A site that mixes nonpolar side chains, exposed backbone and scattered charges poses a chemical problem: a binder must cover greasy surface without leaving buried polar groups unpartnered. Here the site belongs to the sporulation and cell division protein SsgA, and the binder is a nanobody. All structures and outcomes are computed predictions, with nothing measured in a lab.

Target: MSTVIEQPVEARLVAAAPRMPSIPATLHYDRSDPFAVRMTFPAPATLEGVEVCWTFSRELLMDGQEEAVGDGDVRVRPYGYDRTVLEFHAPEGTAIVHVRSAEIRGFLAATNALVPVGLEHLQLDLDHDLAELMRDAA

Starting nanobody: QLQLVESGGGLVQAGGSLRLSCTASGSTQAMGWFRQGPGKEREFVASIHPVLRLIYYADSVKGRFTISRDNAKNTLYLQMNSLKSEDTAVYYCAAVSDSSDSDDYEHWGKGTRVTVSS

Structure prediction before any mutation:
């Protein structure tokens, strides 16, 4: 029934302010965009009130559980045996965050149950064909 | 090597305002302001994480100080309002390098002196 998966994660921000070792973040997956995942960071009350969102490949996140991947704006690598490091590169600077790998793997497993890896194109084709060709055939 | 250059310190009357600036020579993660009053340890004042849009203030400055950043100029600001004599200190700009896995501020400016007269 649900087309969207949301997984809260605890993101430890490397080089955070002295009083904030972690922040609540959320991983999102929507089967209507089956190749992508999003990671969102809540806007504190003192900022512009805009949630920070990074969109990147599900495959990148998945491969990053096993080895360092990515050379663009988003890079993912394992750290020790139980953590994953995500790097977000922007003109204004860099954010490096640590997330428990178990939370990421749980999220990826849920996304795979919704849209199996390797079947993403079929999901897009099926949705398109059902909506458009059924209307035309009627 | 990352360099941080502060400016804007000076003498100001209690209740007055002052704006500090700090220009970074390269990319960073977090940037912040610290201060050291006479005979005191260096203490945290405020920080900003530009990518994640996170801002923190020490309790002693909340509501009076505002941290901000001009990303195009790679310049950090501290707007200090309603200044008090206890705000008298050398103010240091600090930054964490864009490659650090450490929780520590590794790069420091030389500081700019702020004196608040009563």
């Amino acid at each position: 029934m649900s087309t969207v998966i949301e997984q809260p994660v605890e993101a430890r921000l490397v080089a955070a302010a002295p009083r904030m070792p972690s922040i609540p973040a959320t991983l999102h997956y929507d089967r209507s965009d089956p190749f992508a995942v999003r990671m969102t960071f809540p806007a504190p009350a003192t900022l512009e009130g805009v949630e920070v969102c990074w969109t990147f490949s599900r495959e990148l996140l998945m491969d990053g559980q096993e080895e360092a991947v990515g050379d663009g704006d988003v890079r993912v690598r394992p750290y020790g045996y139980d953590r994953t490091v995500l790097e977000f590169h922007a003109p204004e600077g860099t954010a490096i965050v640590h997330v428990r790998s178990a939370e990421i793997r749980g999220f990826l497993a849920a996304t795979n149950a919704l849209v199996p890896v390797g079947l993403e194109h079929l999901q897009l084709d099926l949705d398109h064909d059902l909506a458009e060709l059924m209307r035309d055939a009627a | 090597q990352l360099q941080l250059v502060e400016s804007g310190g000076g003498l100001v009357q209690a209740g007055g305002s002052l704006r500090l600036s700090c220009t970074a020579s390269g990319s960073t993660q977090a940037m912040g302001w610290f201060r050291q009053g006479p005979g005191k340890e260096r203490e945290f004042v405020a920080s900003i994480h530009p990518v994640l849009r996170l801002i923190y203030y020490a309790d002693s400055v909340k509501g009076r100080f505002t941290i901000s950043r001009d990303n195009a100029k790679n310049t950090l600001y501290l707007q200090m309002n309603s200044l008090k004599s206890e705000d008298t200190a050398v103010y240091y700009c600090a930054a964490v390098s864009d490659s650090s896995d450490s929780d520590d501020y590794e790069h420091w400016g030389k500081g700019t002196r702020v004196t608040v007269s009563s």

Numbering runs sequentially along each chain, without an antibody scheme. Each round alters the template, meaning the best design so far, in or beside the binding loops CDR1, CDR2 and CDR3.

## Round 1: Leu54 and Asp101

Q: What do Leu54 to Tyr in CDR2 and Asp101 to Glu in CDR3 do?

A: The modelled interface improves, and both enter the template. Tyr54 keeps leucine's contacts with target Ile23 and Pro44, adds Met20 and hydrogen-bonds to the Pro42 backbone. Glu101 retains a salt bridge to target Arg77 and hydrogen-bonds to target His98, though it nears the like-charged Glu87. Either substitution could be responsible.

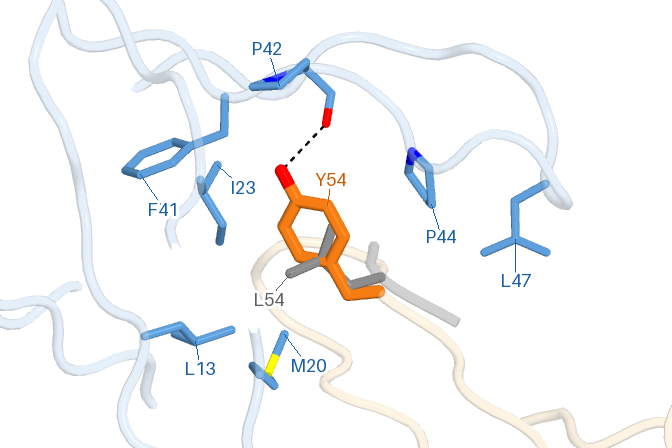
Leu54 to Tyr near target Met20, Ile23, Pro42 and Pro44, with the old side chain gray, the new orange and target residues blue. These views use one predicted model apiece and draw its polar contacts as dashes; the text counts only contacts that most of the models share.

## Round 2: Tyr54 and Asp104

Q: What about Tyr54 to Leu with Asp104 to Val?

A: The prediction holds level, and the template stays. Leucine loses the bond to target Pro42, while binder Gln29 regains one to the backbone of target Ile96, possibly compensating. Neither residue at 104 makes a lasting contact.

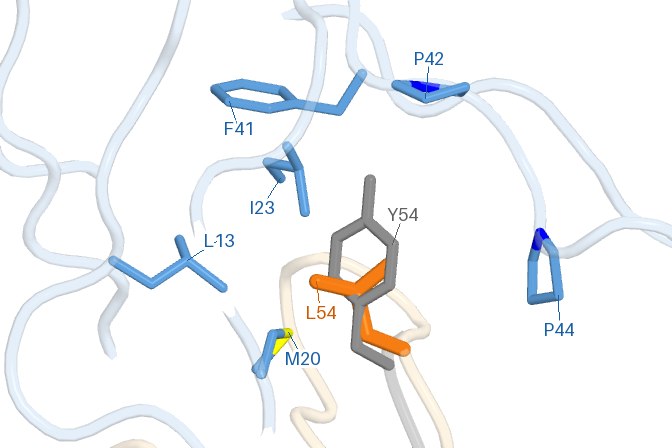
Tyr54 to Leu beside target Met20, Ile23 and Pro42.

## Round 3: Arg53

Q: How does Arg53 to Gly in CDR2 fare?

A: It makes little predicted difference and is not kept. Glycine gives up a salt bridge with target Glu48 and contact with target Val52, suggesting that these contribute little overall.

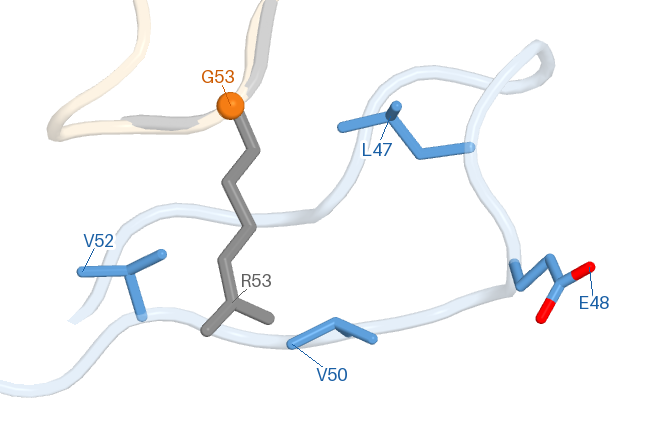
Arg53 to Gly near target Leu47, Glu48 and Val52.

## Round 4: Tyr105

Q: What follows from Tyr105 to Val in CDR3?

A: A predicted loss, so tyrosine stays. Its ring rests against target Ala17, whereas valine meets Ala16, and binder Arg53 loses touch with target Val52. The larger side chain may cover this alanine-rich loop better.

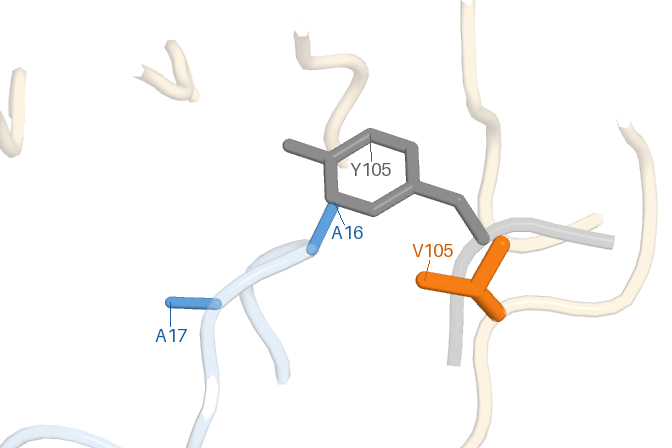
Tyr105 to Val beside target Ala16 and Ala17.

## Round 5: Pro50

Q: What does Pro50 to Val in CDR2 change?

A: It is expected to help and joins the template. Both residues touch target Glu92, but other contacts shift. Binder Asp98 gains hydrogen bonds to target Thr94, binder Leu52 trades target Ala95 for Val52, and binder Val51 leaves target Trp54. Removing proline's ring may let the loops settle differently.

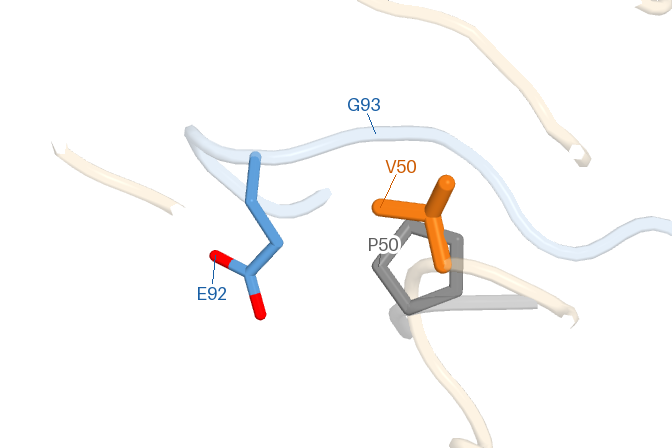
Pro50 to Val next to target Glu92 and Gly93.

## Round 6: Ala30 and His49

Q: How do Ala30 to Met and His49 to Lys work together?

A: The modelled interface deteriorates sharply, and both are dropped. His49 lies against target Leu13 and Ala95; lysine exchanges these for a hydrogen bond to the Val14 backbone. Met30 keeps target Ala15 and adds Ala16. Charge beside nonpolar surface may be costly, though methionine's bulk could also be responsible.

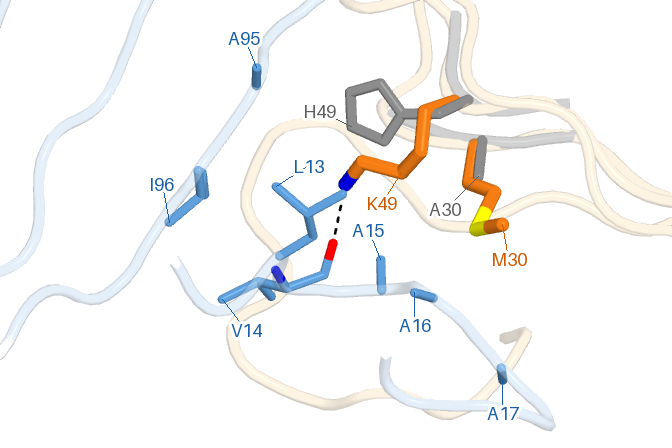
His49 to Lys and Ala30 to Met among target Leu13, Val14, Ala15 and Ala95.

## Round 7: Across the loops

Q: What comes of Ser27 to Thr, Tyr54 to Leu, Asp98 to Glu and Ser102 to Asp?

A: The set is expected to hurt and is discarded. Leu54 shifts to target Ala45 and Thr46, losing the Pro42 bond. Glu98 still bonds to the side chain of target Thr94, but no longer to its backbone. Thr27 meets target Glu92, and position 102 remains peripheral. The lost backbone bonds are plausible causes.

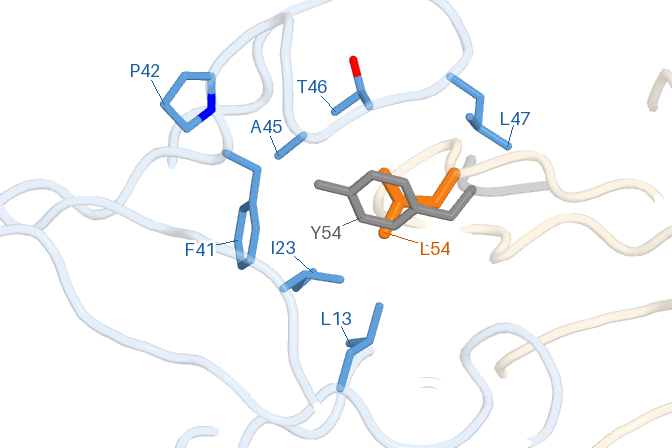
Tyr54 to Leu with target Pro42, Ala45 and Thr46.

## Round 8: Thr28

Q: Does Thr28 to Ser in CDR1 matter?

A: It brings a predicted gain and is carried forward. Both residues only graze target Glu92 through Thr94. Neighboring binder Ser27 now meets Glu92, but the contacts offer no clear explanation.

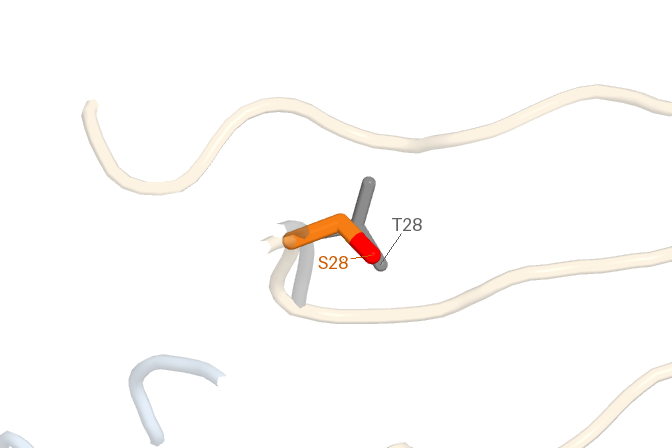
Thr28 to Ser, with no target residue near enough to draw.

## Round 9: Tyr54 and Glu101

Q: What happens with Tyr54 to Leu and Glu101 to Asp?

A: The modelled interface deteriorates, leaving the template unchanged. Leucine loses target Leu13, Met20, Pro44 and the Pro42 hydrogen bond. The shorter aspartate misses target Arg77, although it reaches it in the starting design. Either loss could matter.

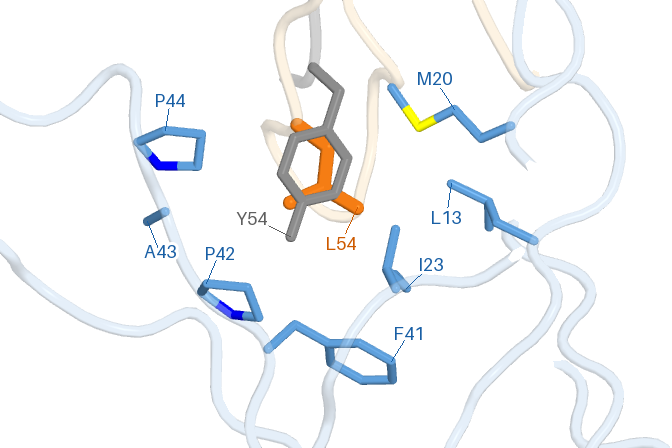
Tyr54 to Leu amid target Leu13, Met20, Pro42 and Pro44.

## Round 10: Tyr54 and Ser102

Q: And Tyr54 to Lys with Ser102 to Tyr?

A: The pair gives a predicted loss and is set aside. Lysine touches target Leu13 and Ile23 but lacks the Met20 and Pro44 contacts and the Pro42 bond. Tyr102 only brushes the target. A flexible, charged chain probably suits this nonpolar patch poorly, though its effect is not isolated.

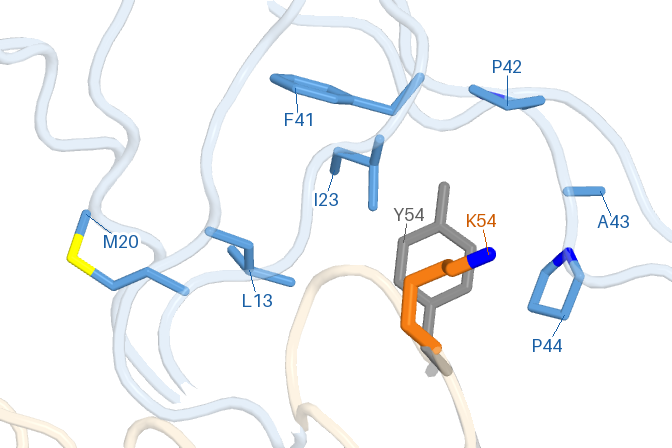
Tyr54 to Lys near target Leu13, Ile23 and Pro42.

## Round 11: Asp98

Q: What is the effect of Asp98 to His in CDR3?

A: It is expected to hurt, so aspartate remains. Asp98 hydrogen-bonds to the backbone and side chain of target Thr94, which histidine hardly reaches. A new backbone bond from binder Ser28 to Thr94 apparently cannot compensate.

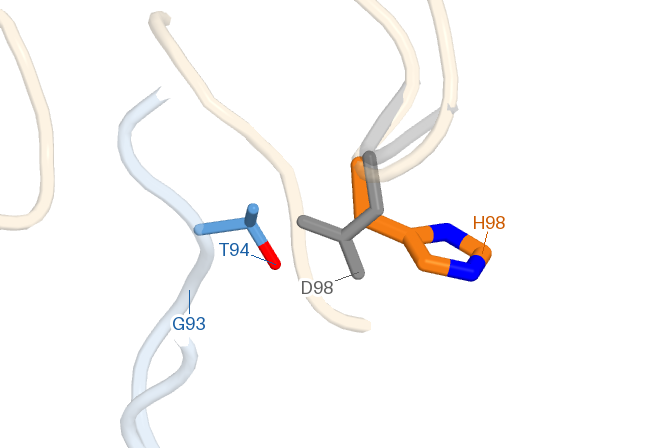
Asp98 to His beside target Gly93 and Thr94.

## Round 12: Ser27

Q: Where does Ser27 to Arg in CDR1 lead?

A: The prediction is essentially unchanged, and serine stays. Arginine adds hydrogen bonds to target Thr94 and the backbones of Ala90, Pro91 and Gly93, while binder Gln29 and Asp98 sit less snugly on Thr94. That loosening, or the cost of ordering a long side chain, may cancel the benefit.

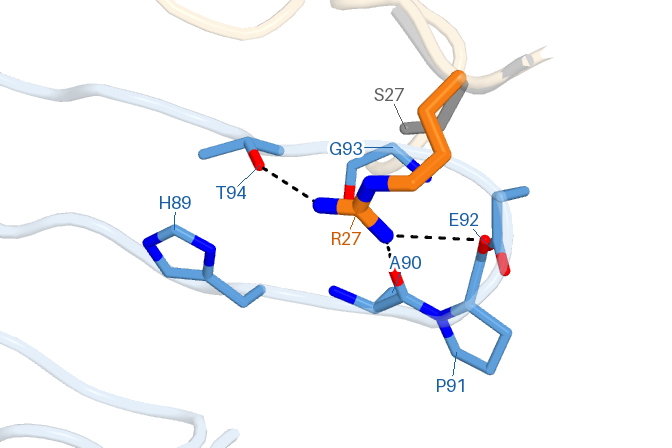
Ser27 to Arg along target His89 through Thr94.

## Round 13: Positions 28, 52, 54 and 103

Q: How do Ser28 to Thr, Leu52 to Pro, Tyr54 to Leu and Asp103 to Ile fare?

A: The predicted loss is large, and none is kept. The nanobody cannot be placed reliably, so its new contacts are unknown. In the template, Leu52 nestles among target Leu13, Phe41, Val52 and Ala95. Proline could disrupt that fit, but the other substitutions may contribute.

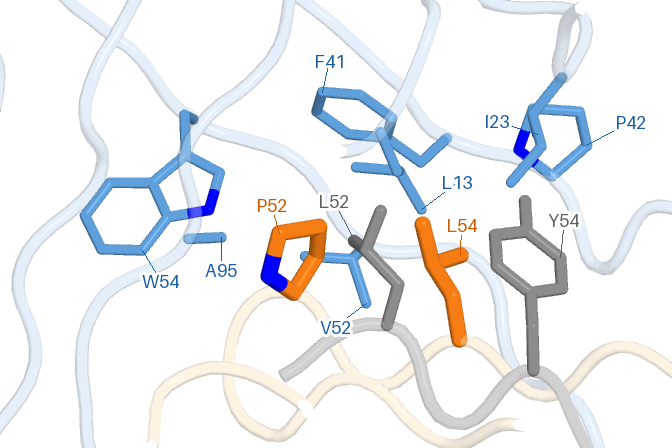
Tyr54 to Leu and Leu52 to Pro with target Leu13, Ile23, Phe41 and Ala95.

## Round 14: Tyr54

Q: What does Tyr54 to Leu do alone?

A: The modelled interface deteriorates, and tyrosine stays. Leucine keeps only target Pro44, losing Leu13, Met20, Ile23 and the Pro42 bond. Tyrosine's broad ring and hydrogen bonding appear useful here, although the level result in round 2 suggests that the advantage depends on the surrounding sequence.

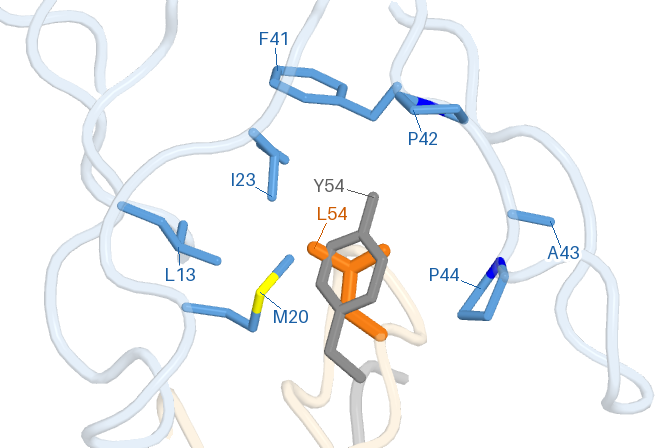
Tyr54 to Leu among target Leu13, Met20, Ile23 and Pro44.

## Round 15: Positions 50, 53, 103 and 104

Q: What about Val50 to Ile, Arg53 to Gly, Asp103 to Gly and Asp104 to Glu?

A: Together they give a predicted gain and enter the template. Ile50 still touches target Glu92, Gly103 gives up a bond to the backbone of target Ala15, and positions 53 and 104 make little or no contact. Target Ala15 now meets binder His49 instead of Ala30, and binder Glu101 is no longer close to target Glu87. Reduced repulsion may help, but no single substitution can be credited.

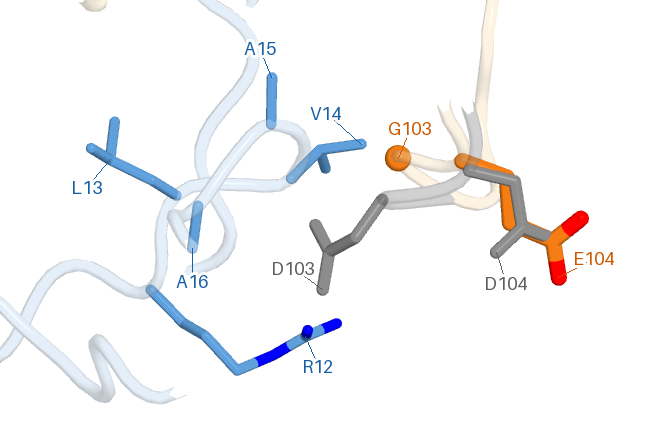
Asp103 to Gly and Asp104 to Glu near target Arg12 through Ala16.

## What SsgA wants from a binder

The round 15 design is the best overall, with a confidently modelled interface and a large predicted gain over the start. It carries Thr28 to Ser, Pro50 to Ile, Arg53 to Gly, Leu54 to Tyr, Asp101 to Glu, Asp103 to Gly and Asp104 to Glu.

Final nanobody: QLQLVESGGGLVQAGGSLRLSCTASGSSQAMGWFRQGPGKEREFVASIHIVLGYIYYADSVKGRFTISRDNAKNTLYLQMNSLKSEDTAVYYCAAVSDSSESGEYEHWGKGTRVTVSS

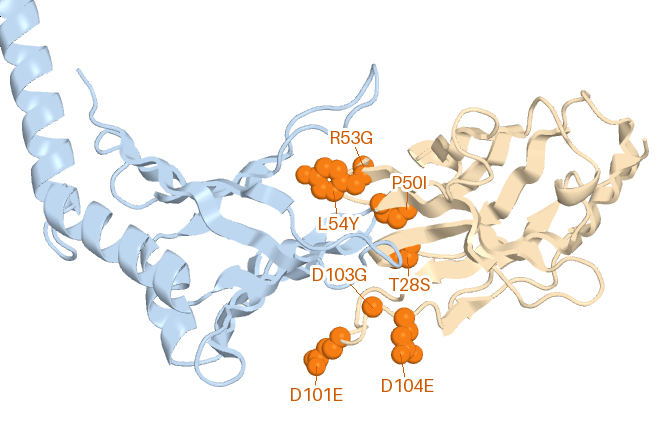
The final complex, with the target pale blue, the binder pale orange and side chains that differ from the start as orange spheres.

The predictions favor a largely nonpolar CDR2 face. Binder His49, Val51 and Leu52 cover the patch around target Leu13, Phe41 and Ala95, with a branched aliphatic residue at 50. Tyr54 extends that cover and bonds to the backbone of target Pro42.

Around this core, they favor a small serine at binder position 28, aspartate at 98 to bond with target Thr94, glutamate at 101 to reach target Arg77, and tyrosine over valine at 105.

They argue against leucine at 54 and histidine at 98 and, on evidence from combinations only, against lysine at 49 or 54, methionine at 30 and proline at 52. Extra polar contacts from arginine at 27 or 53 bring no predicted advantage.